# A nanobody against the nickel chaperone HypA

The surface covered by this binder combined one face of a helix, a pair of strand segments and neighbouring loops. It belonged to HypA from Bacillota, a metallochaperone that helps deliver nickel to hydrogenases. The binder was a nanobody of 114 residues. Nothing here was made or assayed: every structure and every effect on binding was computed.

Target sequence, possibly one domain of the protein: MGVVIEIVQIADAKAKEEHARKAKRLVLQLGQLSALVPELVEACYPAAVTGTLLENAELKIEVIPANGLCLKCRRVFNAVEKEFRCPECGSEEWDLLSGKEIIIKEIQVW

Starting nanobody: QVQLVESGGGLVQVGGSLRLSCVVSGSLFEYGSIGWYRQAPGKRREMVADINSNGNTNYAGSVKGRFTISRDNAKKTSYLQMNNVKPEDTGVYYCRLRLLLEYWGQGTQVTVSS

A model of the two together, with the target as the first chain:
């Protein structure tokens, strides 16, 4: 709840800075390895937007894949799908390229 | 509200080392990108180092190999380790958090003396 409220408050503040009257849609991009899963965000969203410009705004969630770079063979792979090991060489030595970020991609307003 | 507080600045001799800290309030630290910037008197603020939420780092050419940026998400803190400091490293060092809005600290002075 607290993190979703903070996201909505940031979006509300941004919409107010742009002098919007009301928000129509909020588009979030959630990293596959972030602590925020889509189901939790969707469950908390109606309460979080109450009393803000985002009240009754549609929520759309896009998932950012957890891409890893193998440090041994340099293949790029989805770390979650491959259970955190390179599918080519089996190495557990890899760097995360994406998947922990949270982005408000778009606030569509009237 | 998000607030950033830098610490660890001070006087350091040429060739010495210093570690700066930036403590961030708020629950979204781990999702943001943290940057360190510096400004010498009469000059524009310039990027020194940054680290994004995925752990990828970037360095200004003038500090590469000498400075190291890191973050500790549990402590909501970023560190800038400054090694082999030079007179040109003198300035006010600022921490920046970028998530959706841009947040800056008040800065901490670093003075390199010979």
């Amino acid at each position: 709840m607290g993190v979703v409220i903070e996201i909505v408050q940031i979006a509300d503040a941004k919409a107010k800075e742009e002098h919007a009257r009301k928000a129509k849609r909020l588009v979030l991009q959630l990293g596959q390895l972030s602590a925020l899963v889509p189901e939790l965000v969707e469950a908390c969203y109606p309460a979080a937007v109450t009393g803000t410009l985002l009240e009754n705004a549609e929520l759309k969630i896009e998932v950012i894949p957890a891409n890893g770079l193998c440090l041994k063979c340099r293949r790029v792979f989805n770390a979650v799908e491959k259970e955190f090991r390179c599918p080519e060489c089996g190495s557990e030595e890899w760097d995360l390229l994406s998947g922990k970020e949270i982005i408000i991609k778009e606030i569509q307003v009237w | 509200q998000v607030q950033l507080v830098e610490s660890g600045g001070g006087l350091v001799q040429v060739g010495g080392s210093l570690r700066l800290s930036c403590v961030v309030s708020g629950s979204l630290f781990e999702y943001g990108s943290i940057g360190w910037y510096r400004q010498a008197p009469g000059k524009r603020r310039e990027m020194v180092a940054d680290i994004n939420s995925n752990g990828n780092t970037n360095y200004a050419g003038s500090v590469k190999g000498r400075f190291t940026i890191s973050r500790d998400n549990a402590k909501k803190t970023s560190y800038l380790q400054m090694n082999n400091v030079k007179p040109e490293d003198t300035g006010v060092y600022y921490c920046r958090l970028r998530l959706l809005l841009e947040y800056w600290g008040q800065g901490t002075q670093v003075t390199v003396s010979s």

Numbering runs sequentially along each chain and follows no antibody scheme. On the target, the helix supplied Val3, Glu6, Ile7, Ile10, Ala13 and Glu17. The strands supplied Leu96 to Ser98 and Ile102 to Ile104, linked by Gly99, Lys100 and Glu101, and another loop added Ser34 and Ala35.

In each round, a script made one or more swaps in the template, the best design up to that point. The first template was the starting nanobody, which could not be placed on HypA with confidence.

## CDR1 and CDR2

Round 1 made the swap Tyr31→Val in CDR1, and predicted affinity fell. Valine replaced a large aromatic ring with a short, branched side chain. Neither design had a reliable position on the target, so the loss could not be traced to a contact.

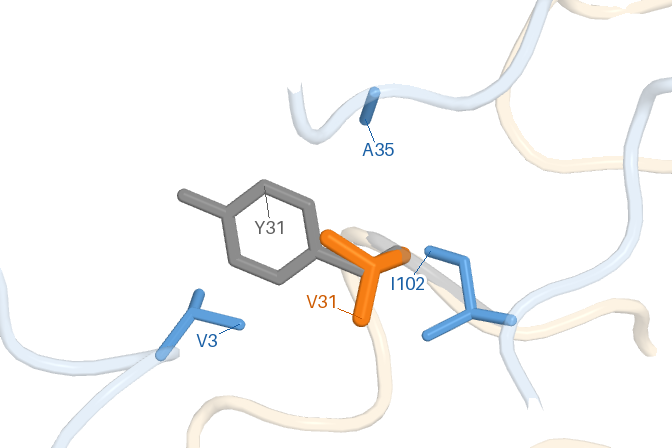
Tyr31→Val near target Val3, Ala35 and Ile102, with the old binder laid onto the new pose, the old side chain gray, the new one orange and target residues blue. Dashes in these pictures mark polar contacts in a single prediction; the text counts only contacts that most of the models share.

Round 2 tried Asn56→Ile in CDR2, which left predicted binding about the same. A polar amide gave way to a hydrophobic group, but the binder's placement remained uncertain, and the starting design stayed the template.

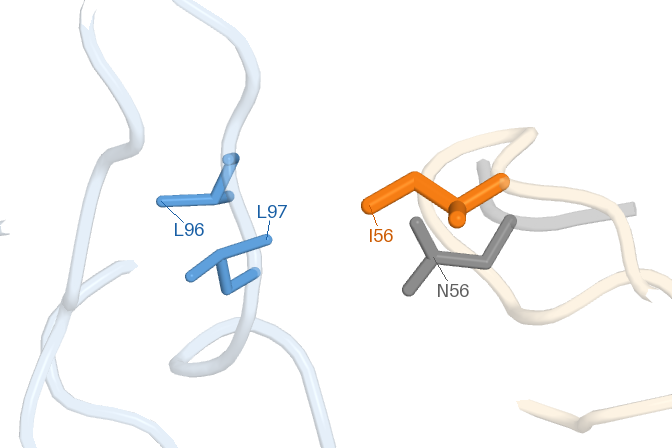
Asn56→Ile, shown with target Leu96 and Leu97.

In round 3, Asn54→Met, also in CDR2, brought a predicted gain. The nanobody now settled into a credible pose, with Met54 lying against target Leu96, Leu97, Ser98, Lys100 and Glu101. Methionine is long, flexible and nonpolar, which probably let it follow the turn in the target chain and cover both the leucines and the carbon stems of the charged residues. This design became the template.

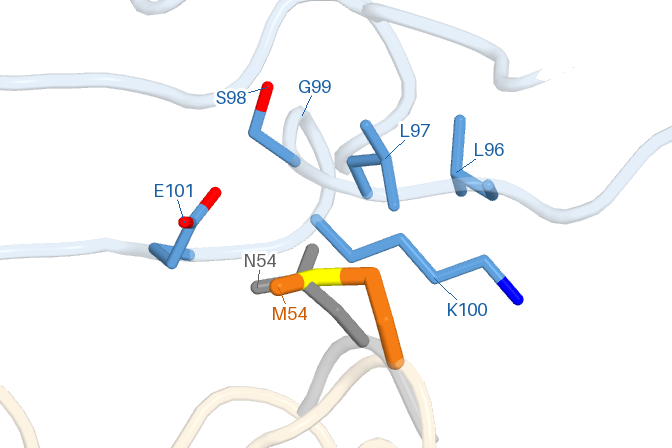
Asn54→Met beside the target stretch from Leu96 to Glu101.

## The CDR loops along the helix and strands

Round 4 combined Asn56→Ser + Leu100→Phe, in CDR2 and CDR3, and came out behind in the prediction. In the template, binder Asn56 only grazed target Leu96 and Leu97. Binder Leu100 did more, resting on target Ile7, Ile102 and Ile104 and forming backbone hydrogen bonds with the latter two. The variant had no dependable pose. A rigid ring may have fitted poorly among the isoleucines, but the effects of the two swaps could not be separated.

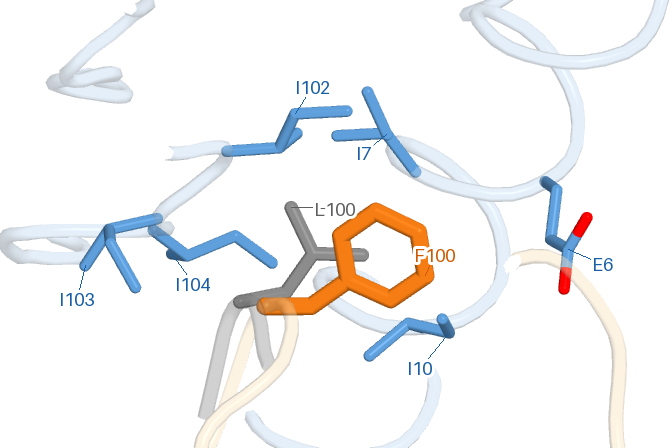
Leu100→Phe among target Ile7, Ile10, Ile102 and Ile104.

With Tyr31→Ile + Leu99→Ile, in CDR1 and CDR3, round 5 gave a large predicted loss. Binder Tyr31 had lain against target Ser34 and Ile102, and binder Leu99 against that same isoleucine. Both replacements branch close to the backbone, which may have hindered their fit. The pose became uncertain, and neither swap could be singled out as the cause.

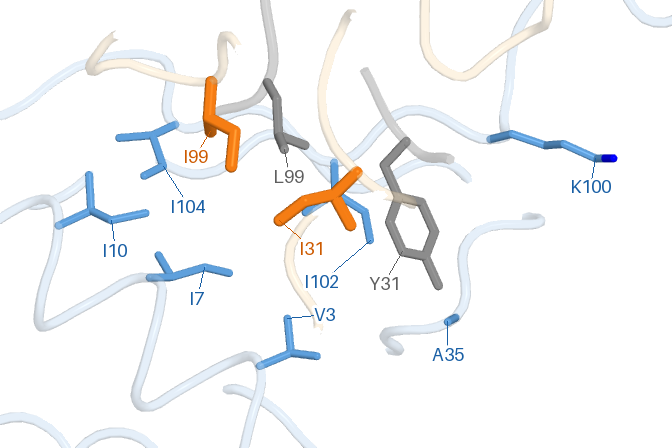
Tyr31→Ile + Leu99→Ile, with target Val3, Ala35, Ile102 and Ile104 among the residues drawn.

Round 6 tested Leu28→Val in CDR1, and predicted affinity hardly moved. The leucine had touched target Val3, whereas the valine sat against Glu6 and Ile10 and hydrogen-bonded to Glu6 through its backbone. Binder Ser27 picked up contacts with target Val3 and Glu6, and binder Ser53 with target Glu101. Meanwhile, binder Leu100 lost its hold on target Ile7 and Ile102. The gains and losses apparently cancelled, and the template was kept.

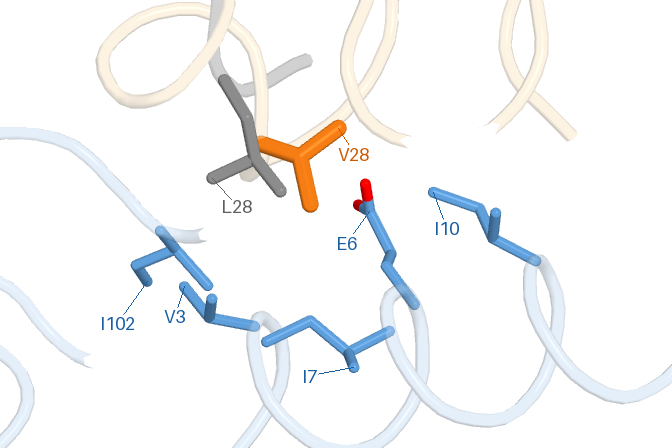
Leu28→Val, shown with target Val3, Glu6, Ile7 and Ile10.

After Tyr31→Phe in round 7, the binder was predicted to bind more weakly. Phenylalanine met target Ser34 and Ile102 just as tyrosine had, so the contacts did not explain the decline. The only chemical difference was the missing hydroxyl, which suggested that the polar tip of the ring mattered.

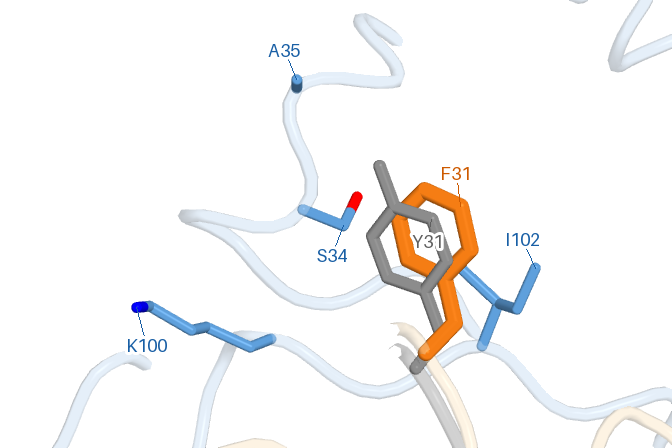
Tyr31→Phe near target Ser34, Ala35, Lys100 and Ile102.

Round 8 introduced Leu100→Val in CDR3, and predicted binding was weaker. Valine still reached target Ile104, but gave up the packing on Ile7 and Ile102 and the backbone bonds to the strand. Binder Leu28 also left target Val3, and binder Leu101 left Ile104. New backbone bonds joined binder Ser27 to target Glu6 and binder Tyr31 to Ile102, and binder Ser53 met target Lys100, yet these did not make up the difference. Valine was probably too short to span the hydrophobic patch.

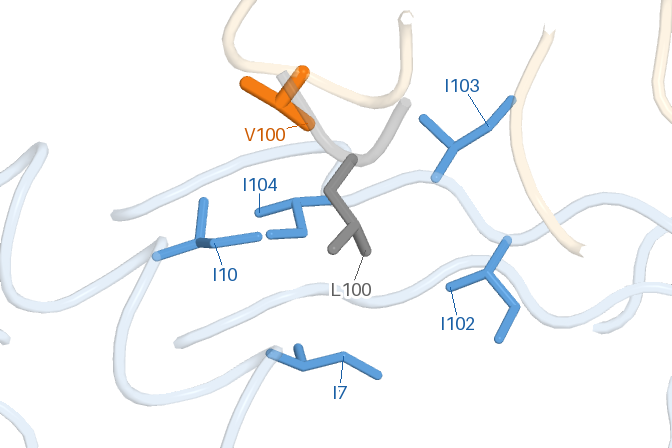
Leu100→Val facing target Ile7, Ile10, Ile102 and Ile104.

Leu99→Met, in round 9, produced no real change in predicted affinity. Where leucine had rested on target Ile102, methionine only brushed Ile10 and Ile102, while neighbouring binder Leu100 gained contact with Ile10. Loosening the packing at position 99 seemed to cost little. The template stayed as it was.

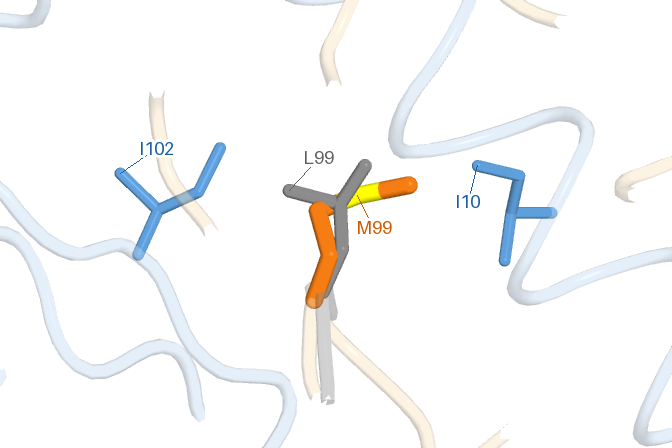
Leu99→Met, shown with target Ile10 and Ile102.

In round 10, Leu28→Tyr sent predicted affinity sharply down. The leucine had rested on target Val3 in the helix, and with tyrosine the binder could no longer be placed reliably. Since valine had been tolerated, this position seemed to accept modest aliphatic groups but not a bulky ring.

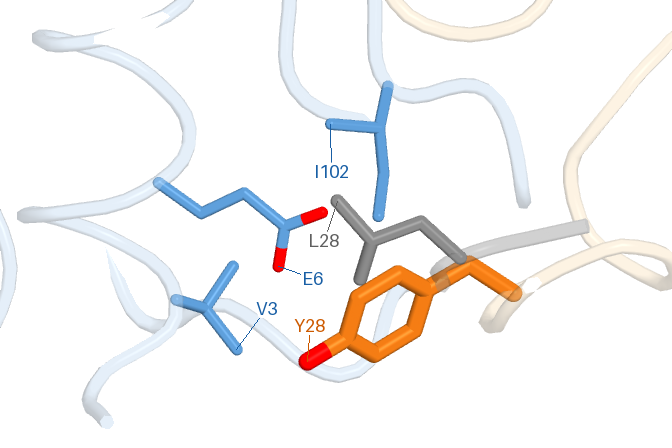
Leu28→Tyr near target Val3, Glu6 and Ile102.

## CDR2 and the target's leucine pair

Round 11 made the swap Asn52→Arg in CDR2, and the design came out far behind in the prediction. Asparagine had made only glancing contact with target Leu97, and the variant had no convincing pose. A long, charged side chain may have been hard to accommodate beside that leucine. A residue with little contact was evidently not free to become anything.

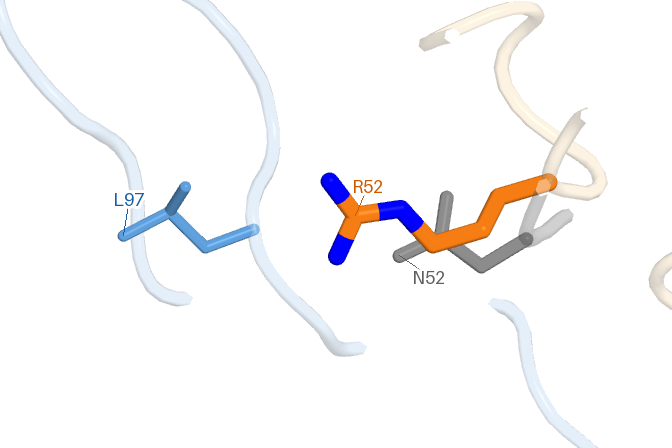
Asn52→Arg beside target Leu97.

For Met54→Leu in round 12, predicted binding was much weaker. The broad contact of methionine with target Leu96 to Ser98, Lys100 and Glu101 gave way to an uncertain pose. Leucine is just as nonpolar but shorter and branched, so this site appeared to need reach and flexibility as well as hydrophobicity.

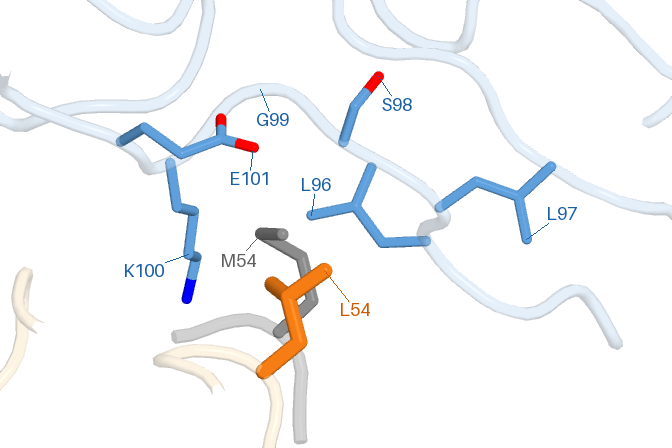
Met54→Leu, shown with target Leu96 through Glu101.

Round 13 paired Met54→Lys + Leu99→Trp and produced a steep predicted loss. The template's contacts, from binder Met54 to the stretch around target Leu97 and from binder Leu99 to Ile102, could no longer be established. Lysine has the length of methionine but would bring a positive charge toward the leucines and target Lys100, while tryptophan would demand much more room at the strand. Either or both could have been responsible.

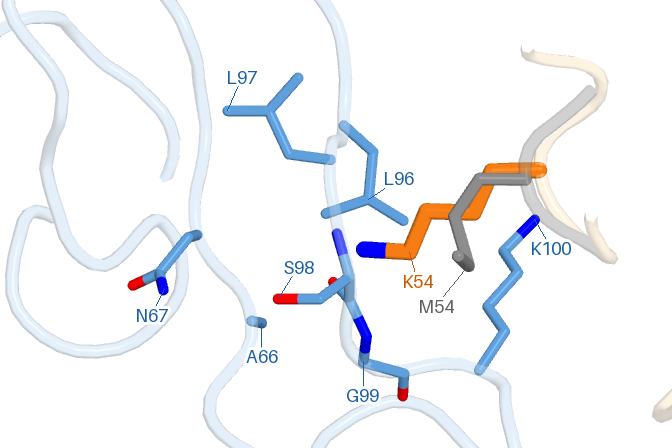
Met54→Lys near target Leu96, Leu97, Ser98 and Lys100, with the variant laid onto the earlier design's pose.

## Around target Lys100 and Ile102

With Tyr31→Arg in round 14, the nanobody was predicted to bind far more weakly. The ring that had covered target Ser34 and Ile102 was gone, and no trustworthy pose remained. Arginine has a polar tip, but its charged, flexible chain was probably a poor substitute for an aromatic face against isoleucine.

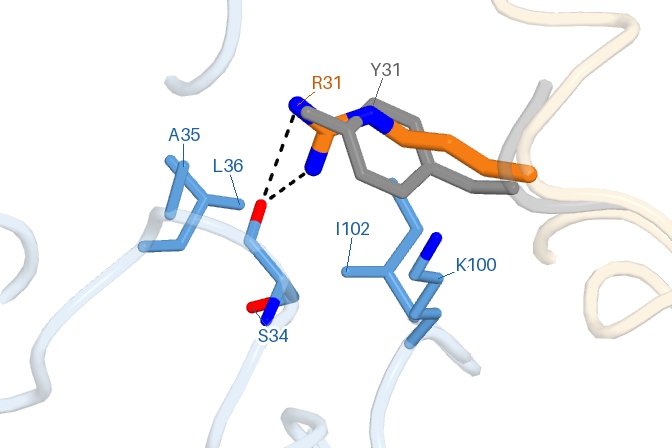
Tyr31→Arg, shown with target Ser34, Ala35, Leu36, Lys100 and Ile102.

Round 15 tried Leu99→Lys, and predicted affinity fell a long way. A nonpolar contact with target Ile102 was exchanged for a charged side chain, and the placement became unreliable. Burying a charge near that hydrophobic strand would be costly, which was a plausible reason for the loss.

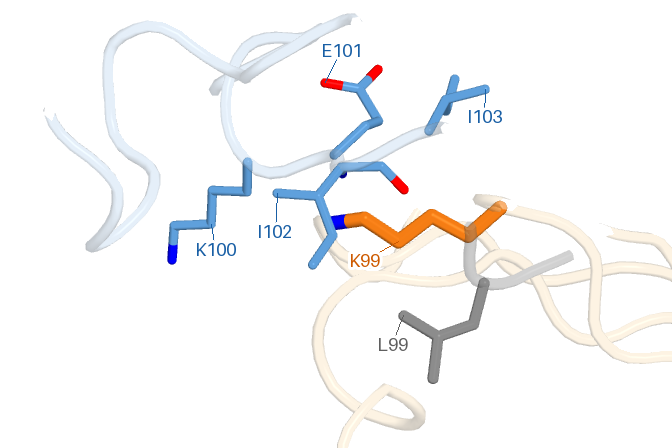
Leu99→Lys near target Lys100 to Ile103, with the variant laid onto the earlier design's pose.

In round 16, Leu99→Gly gave a large predicted gain. Glycine only skimmed target Ile102, Ile103 and Ile104, but the interface rearranged around it. Binder Leu100 lost its backbone bonds to Ile102 and Ile104, and binder Leu28 left Val3. In their place came backbone bonds from binder Tyr31 to target Ile102 and from binder Ser27 to Glu6, along with packing of binder Ser53 on target Lys100.

Those same new contacts had appeared with Leu100→Val, so they could not explain the gain alone. Removing the side chain may have relieved crowding or allowed CDR3 a more favorable backbone shape, in keeping with the absence of any predicted gain from the larger residues tried at position 99. The Gly99 design became the template.

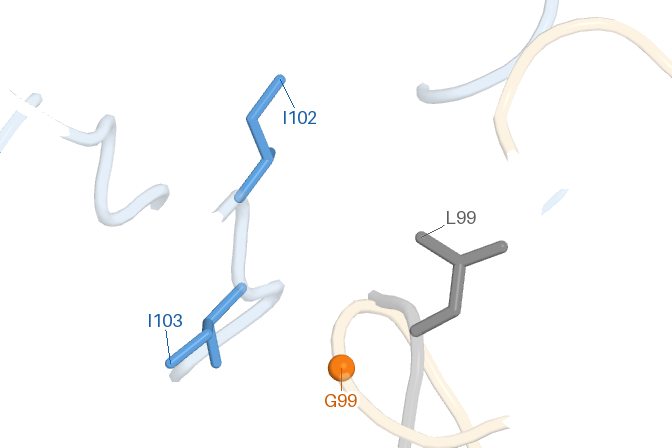
Leu99→Gly beside target Ile102 and Ile103.

Round 17 tested Glu30→Ser in CDR1, with essentially unchanged predicted binding. Both side chains made only marginal contact with target Lys100. The opposite charges of glutamate and lysine had apparently contributed little, and the template kept Glu30.

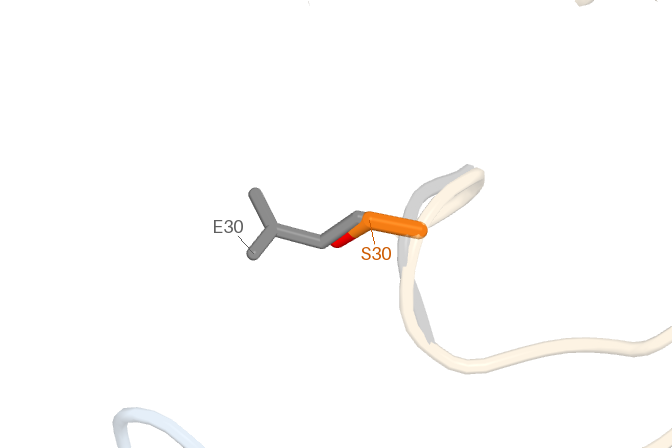
Close-up of Glu30→Ser, with no target residue near enough to be drawn.

## The flanks of the interface and CDR1

Round 18 combined Asn56→Ile + Tyr103→Glu, in CDR2 and CDR3, and the pair came out ahead in the prediction. Binder Asn56 had hydrogen-bonded to the backbone of target Leu96, whereas isoleucine settled against Leu97, a natural hydrophobic partner. Binder Tyr103 had grazed target Ile10, and its replacement sat near target Glu17, a pairing of like charges that would normally be unfavorable.

Elsewhere, binder Gly99 formed a backbone bond with target Ile104, binder Tyr31 reached Val3, and the binder's framework residue Val2 met Glu6. Binder Leu100 lost contact with target Ile7, as did binder Leu101 with Lys14. Neither swap could claim the gain, since Asn56→Ile had been tested alone only in the starting design, where it was neutral. Both were carried into the new template.

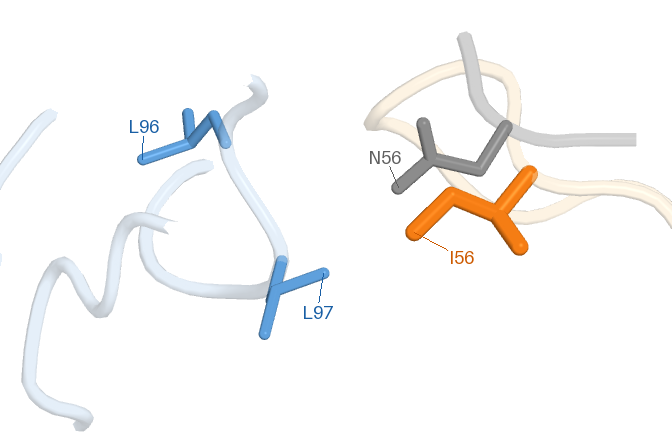
Asn56→Ile, shown with target Leu96 and Leu97.

Round 19 applied Tyr31→Phe to this template, and predicted binding was far weaker. Like tyrosine, phenylalanine lay against target Val3, Ser34 and Ile102 and kept the backbone bond to Ile102. Once again the contacts did not account for the loss. Two templates had now favored the hydroxyl, although no partner for it was identified.

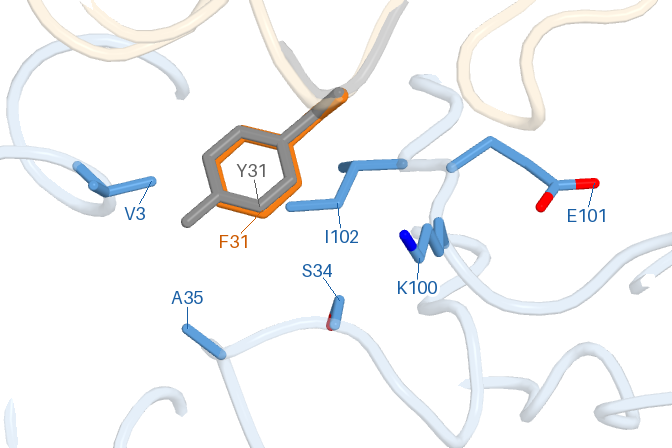
Tyr31→Phe among target Val3, Ser34, Ala35, Lys100 and Ile102.

## What HypA wants from a binder

The best design came from round 18 and carried Asn54→Met + Asn56→Ile + Leu99→Gly + Tyr103→Glu. It was predicted to bind far more tightly than the starting nanobody, and its modelled interface was confident.

Its sequence: QVQLVESGGGLVQVGGSLRLSCVVSGSLFEYGSIGWYRQAPGKRREMVADINSMGITNYAGSVKGRFTISRDNAKKTSYLQMNNVKPEDTGVYYCRLRGLLEEWGQGTQVTVSS

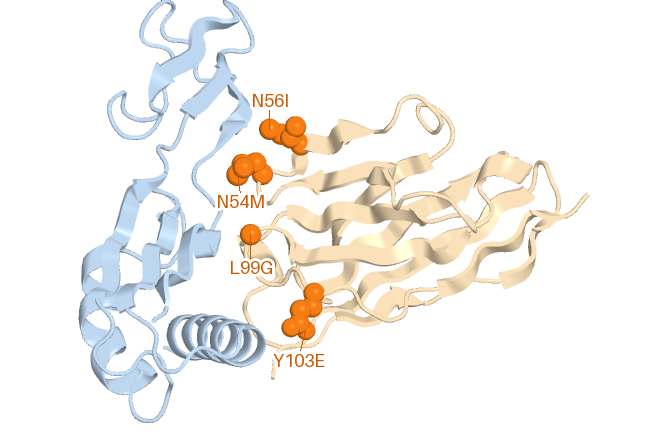
The whole final complex, with the target pale blue, the binder pale orange and the side chains that differ from the start as orange spheres.

The predictions favored an interface built on nonpolar packing and backbone hydrogen bonds, centred on the target strand from Ile102 to Ile104. Binder position 31 did best as tyrosine, with its ring against target Val3, Ser34 and Ile102 and its backbone bonded to the strand. Position 99 did best as glycine, whose backbone bonded to Ile104 in the final design. Position 100 favored leucine, covering Ile102 and Ile104.

In CDR2, the predictions favored the long, unbranched, nonpolar methionine at position 54, spread over the target's turn from Leu96 to Glu101. Beside it, binder Ser53 met target Lys100 and binder Ile56 met Leu97. At the helix, binder Ser27 hydrogen-bonded to target Glu6, and position 28 suited a modest aliphatic residue such as leucine or valine. Position 30 accepted either glutamate or serine. Ile56 and Glu103 were supported only as a pair, and the closeness of binder Glu103 to target Glu17 was not a feature to copy on its own.

The predictions argued against positive charge at binder positions 31, 52 and 99, a bulky ring at 28, and a shorter side chain at 100. They also warned against seemingly conservative swaps at the key positions: exchanging Met54 for leucine or Tyr31 for phenylalanine was enough to bring a large predicted loss.